User: The target is an anti-sigma factor antagonist from an Acidobacteriota bacterium.

Target sequence: MMQLEIGEKADVRIVRVKEAKLTYPNLSAFFAEVRQLVEGGTRKLLIDLSAVTYIDSASIGCLMDIYRLMQDRGGAVKLAGVQPRVETMISMTGVHKLIDLHREEGTALEAFGPAGGGKKKGKADA

Starting nanobody, numbered sequentially along the chain: QVQLVETGGGLVQPGGSLKLSCAASGSISGIVLRGWYRQAPGKQRELVATMFKNGVIESEDSVKGRFTISRDNAKNTVYLQMNSLKPEDTAVYYCNALSLGPPPRLYWGQGTQVTVSS

All structures and outcomes here are computed predictions, with nothing measured in the lab. With the starting nanobody as the reference, what do F52I and L98Y do?

Reply: The variant is predicted to bind far worse. In the reference, F52 in CDR2 rests against target M89, M92 and T93, while L98 in CDR3 meets target I60, M64 and T93. The variant has no reliable placement on the target. Isoleucine may cover less of this largely nonpolar surface, or tyrosine may crowd it.

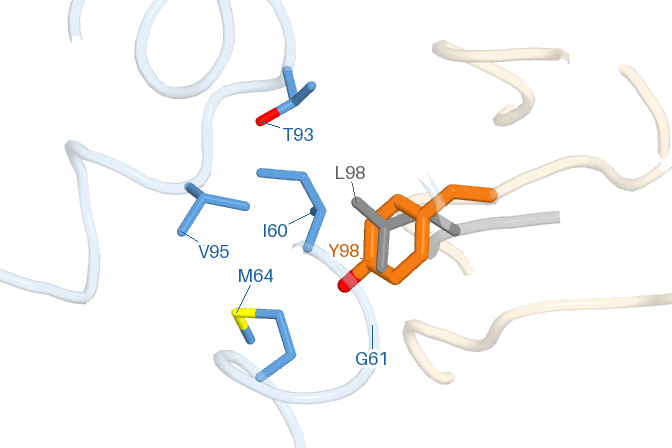
L98Y beside target I60, M64 and T93, with the old side chain gray, the new one orange and target residues blue. The close-ups each come from a single predicted structure, whose polar contacts are dashed; the text follows the consensus of the predictions, so the two can differ.

User: What about E58R with L106V?

Reply: The pair is predicted to be harmless but no improvement, so the reference stays. In CDR2, E58 forms a salt bridge with target R85, whereas R58 only grazes target M89 and M92. Shortening CDR3 residue L106 keeps contact with target G61 but gives up target A58. The salt bridge therefore seems dispensable.

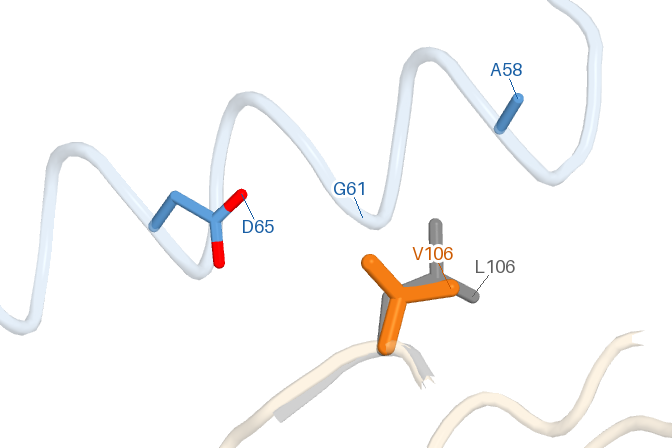
L106V near target A58, G61 and D65.

User: How do V32S and L100N fare?

Reply: The modelled interaction gets weaker. Serine at CDR1 position 32 touches target T93, as valine does. In CDR3, however, L100 covers target M64, G94 and V95, and N100 trades these for target T93. A polar amide probably suits that hydrophobic patch poorly, though V32S may share the blame.

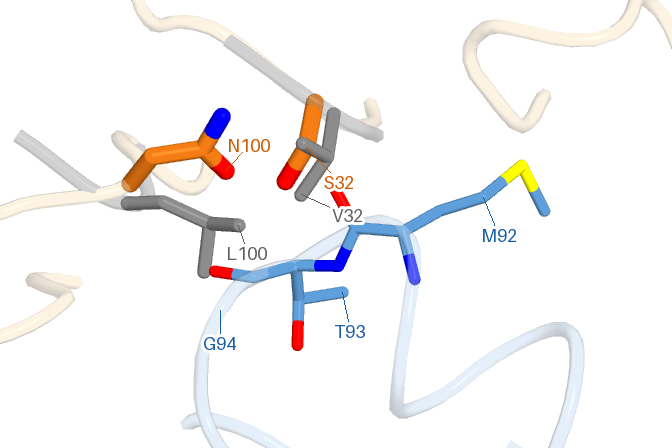
L100N and V32S near target M92, T93 and G94, with the old binder overlaid on the new pose.

User: And F52T with L100Y?

Reply: The predicted effect is strongly negative, and no dependable complex emerges. Threonine removes the ring lying against target M89 and M92, while tyrosine brings a bigger group to the leucine's spot by target G94 and V95. Either could spoil the fit.

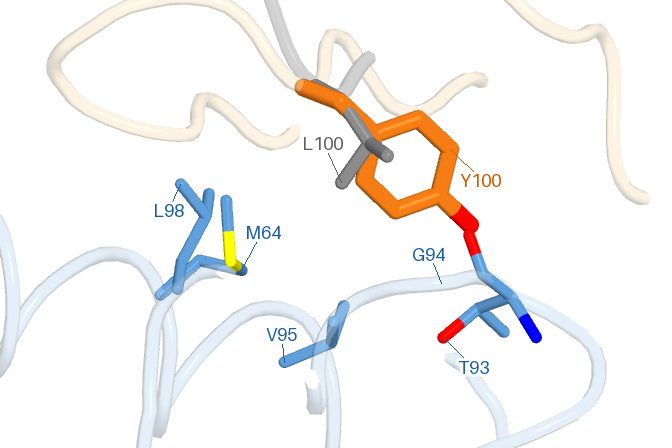
L100Y near target M64, G94 and V95, with the variant overlaid on the reference pose.

User: What happens with T50N and E58D?

Reply: Predicted binding is about the same, and neither CDR2 mutation is kept. T50 hardly reaches target S57, but N50 hydrogen-bonds to it. D58 retains the salt bridge to target R85 and exchanges contact with target M89 for a hydrogen bond to target Y54. The new bonds may only repay the cost of taking polar groups out of water.

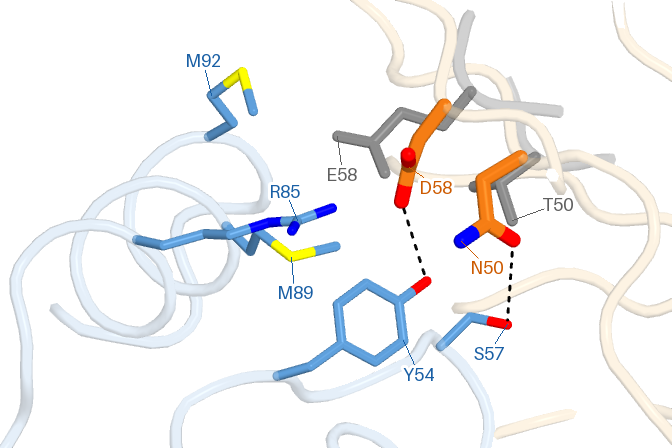
E58D and T50N with target Y54, S57 and R85.

User: What do V56T and E58F do?

Reply: This variant is much less likely to bind, by the model, and it docks differently. CDR2 position 56 leaves target M92 for target M64, Y67 and R68, while position 58 leaves target R85 and M89 for target K97 and L98. These contacts describe the new pose without explaining why the binder moves.

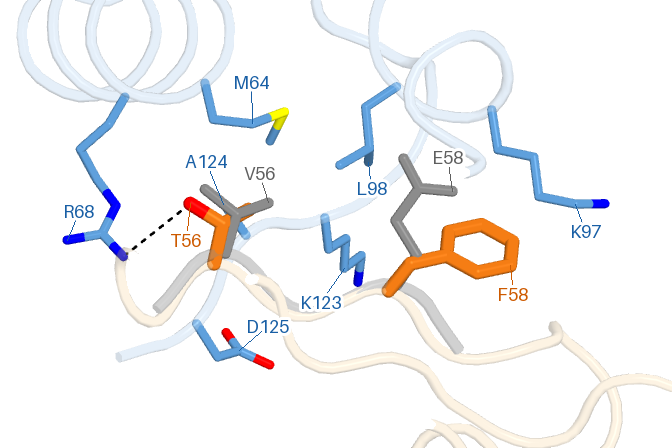
V56T and E58F near target M64, R68, K97 and L98, with the old binder overlaid on the new pose.

User: How about F52W with E58R?

Reply: The pair is predicted to be helpful, and this variant becomes the reference. W52 loses contact with target T93 but stays against target M89 and M92, adding a hydrogen bond to the M89 backbone that phenylalanine's ring cannot donate. R58 gives up the salt bridge and leans on target Y54, to which binder E60 now hydrogen-bonds. Neither mutation can be credited alone.

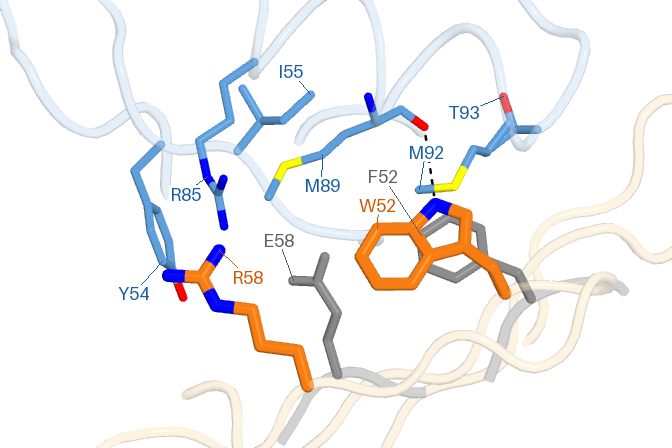
F52W and E58R among target Y54, R85, M89 and M92.

User: From there, what do R58G and L100F do?

Reply: The modelled interaction gets much weaker, with no trustworthy pose. Glycine removes the side chain touching target Y54 and may loosen CDR2. Phenylalanine is hydrophobic like L100, but its rigid ring may fit poorly against target G94 and V95.

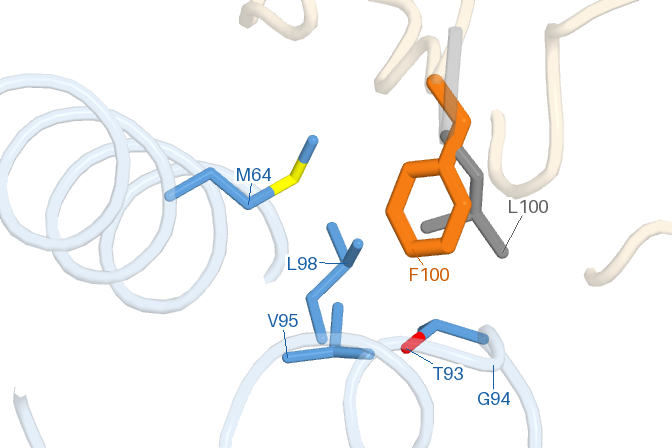
L100F beside target M64, G94 and V95.

User: And V32I with V56T?

Reply: They are predicted to be very harmful. In the reference, V32 touches target T93 and V56 touches target M92, while the variant's contacts are uncertain. Isoleucine's extra carbon may crowd the first site, or threonine's hydroxyl may be unwelcome against the methionine.

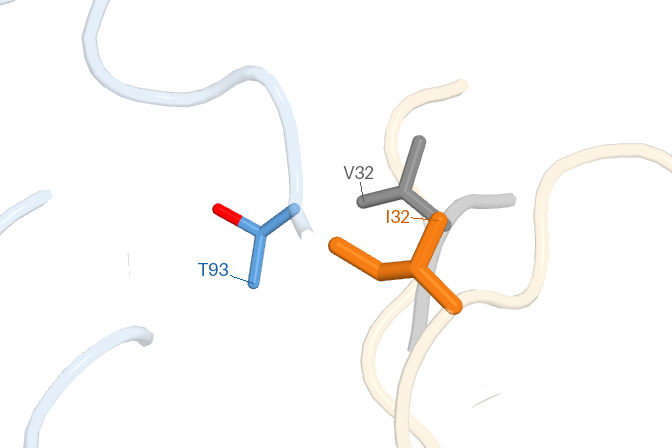
V32I next to target T93.

User: What about V32T with W52F?

Reply: The predicted effect is positive, making this the new reference. T32, similar in shape to valine, stays against target T93 and adds a hydrogen bond to its backbone. The restored F52 loses tryptophan's hydrogen bond but again spans target M89, M92 and T93. A better fit around T93 may explain the gain, which comes despite losses elsewhere, including the bond from binder E60 to target Y54.

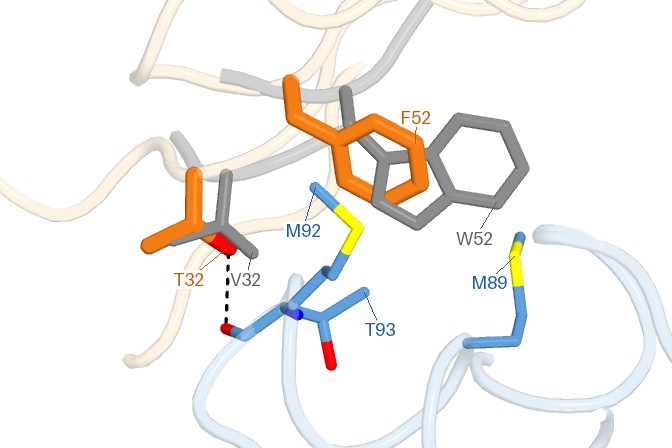
W52F and V32T with target M89, M92 and T93.

User: How do V56I and L100E fare?

Reply: The variant is predicted to bind far worse and cannot be placed with confidence. Glutamate would put a charge where L100 meets the nonpolar target residues G94 and V95, which is likely costly. Isoleucine also adds bulk where V56 meets target M92.

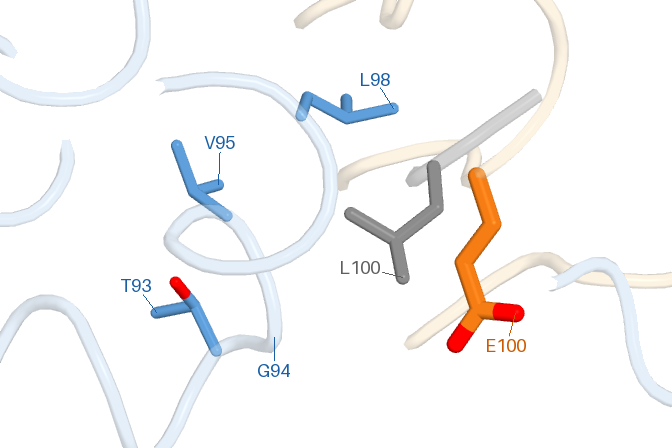
L100E near target G94 and V95, with the variant overlaid on the reference pose.

User: What happens with N96Y and L106R?

Reply: The predicted effect is negative. In CDR3, N96 hydrogen-bonds to target S57, while Y96 bonds to that residue's backbone and lies against target S57 and A58. R106 keeps leucine's contact with target G61, adding a hydrogen bond to the target A58 backbone and a salt bridge with target D65. These richer contacts do not explain the decline.

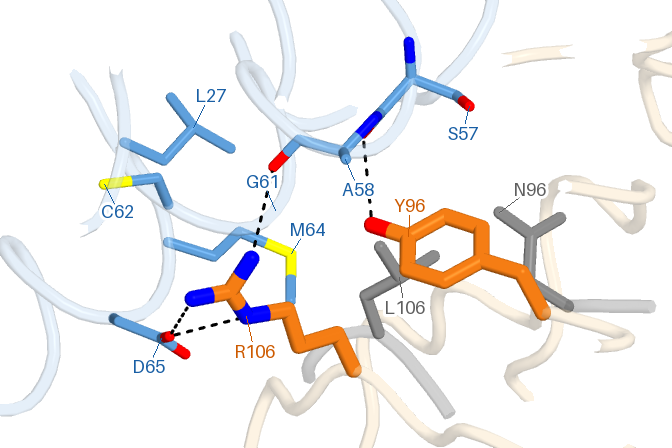
L106R and N96Y among target S57, A58, G61 and D65.

User: And L100Y with L106H?

Reply: By the model, binding becomes much less likely, and no convincing pose appears. The reference leucines both lie against target glycines, L100 at G94 and L106 at G61. Glycine leaves the backbone exposed, and rigid, partly polar rings may settle there less well than leucine.

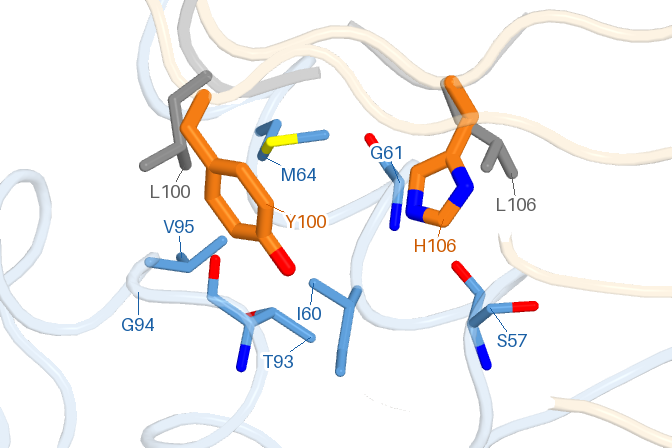
L100Y and L106H near target G61, G94 and V95, with the variant overlaid on the reference pose.

User: What do P103V and L106R do?

Reply: The pair is predicted to be very harmful, leaving the binder's position unresolved. P103 only brushes target R68, but its ring may help hold CDR3 in shape. Arginine again replaces the compact, nonpolar contact at target G61 with a long, charged side chain. Either change could be responsible.

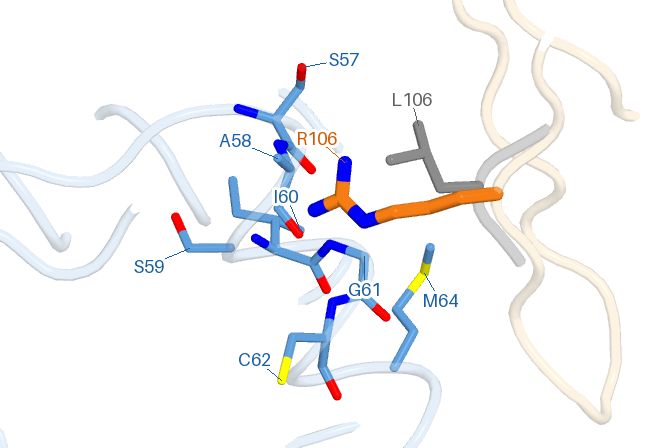
L106R near target A58 and G61, with the variant overlaid on the reference pose.

User: How about N54Y with N96Q?

Reply: The modelled interaction gets far weaker, with no reliable structure to inspect. N54 in CDR2 just skims target M92, and tyrosine may not fit there. Glutamine keeps N96's amide, but its extra length could misalign the hydrogen bond to target S57.

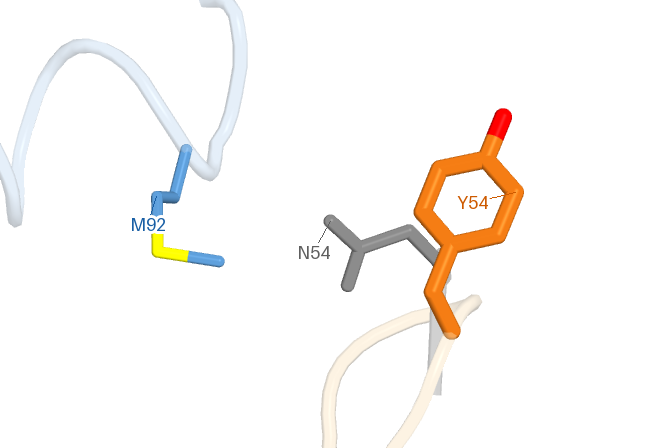
N54Y near target M92, with the variant overlaid on the reference pose.

User: Which design comes out best overall?

Reply: It is the reference reached through V32T and W52F, which is predicted to bind far better than the start. With position 52 back to phenylalanine, it differs from the starting nanobody only by V32T and E58R.

Its sequence is: QVQLVETGGGLVQPGGSLKLSCAASGSISGITLRGWYRQAPGKQRELVATMFKNGVIRSEDSVKGRFTISRDNAKNTVYLQMNSLKPEDTAVYYCNALSLGPPPRLYWGQGTQVTVSS

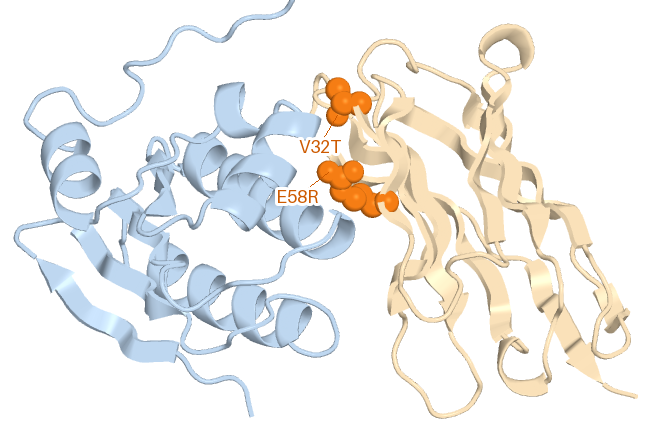
The whole complex, with the target pale blue, the binder pale orange and the V32T and E58R side chains as orange spheres.

User: What does this target want from a binder?

Reply: The predictions favor closely fitting hydrophobic side chains with a few well-placed hydrogen bonds. On the binder, that means an aromatic residue at 52 against target M89 and M92, valine at 56 beside target M92, leucine at 98 against target I60 and M64, and leucine at 100 over target G94 and V95. Leucine or valine at 106 suits target G61, and binder P104 rests against target Y67, R68 and L98.

For hydrogen bonds, they favor binder T32 reaching the target T93 backbone, binder N96 at target S57, and framework Y37 at target D56 and S57. Framework R45 and W108 also meet target Y24, though no variant tests these framework contacts. Binder position 58 accepts either charge and needs no salt bridge.

Because the mutations come in pairs, individual blame is uncertain. Still, the predictions argue against losing the ring at 52, replacing V56, enlarging residues 96 or 98, and putting polar, charged or aromatic side chains at 100 or 106.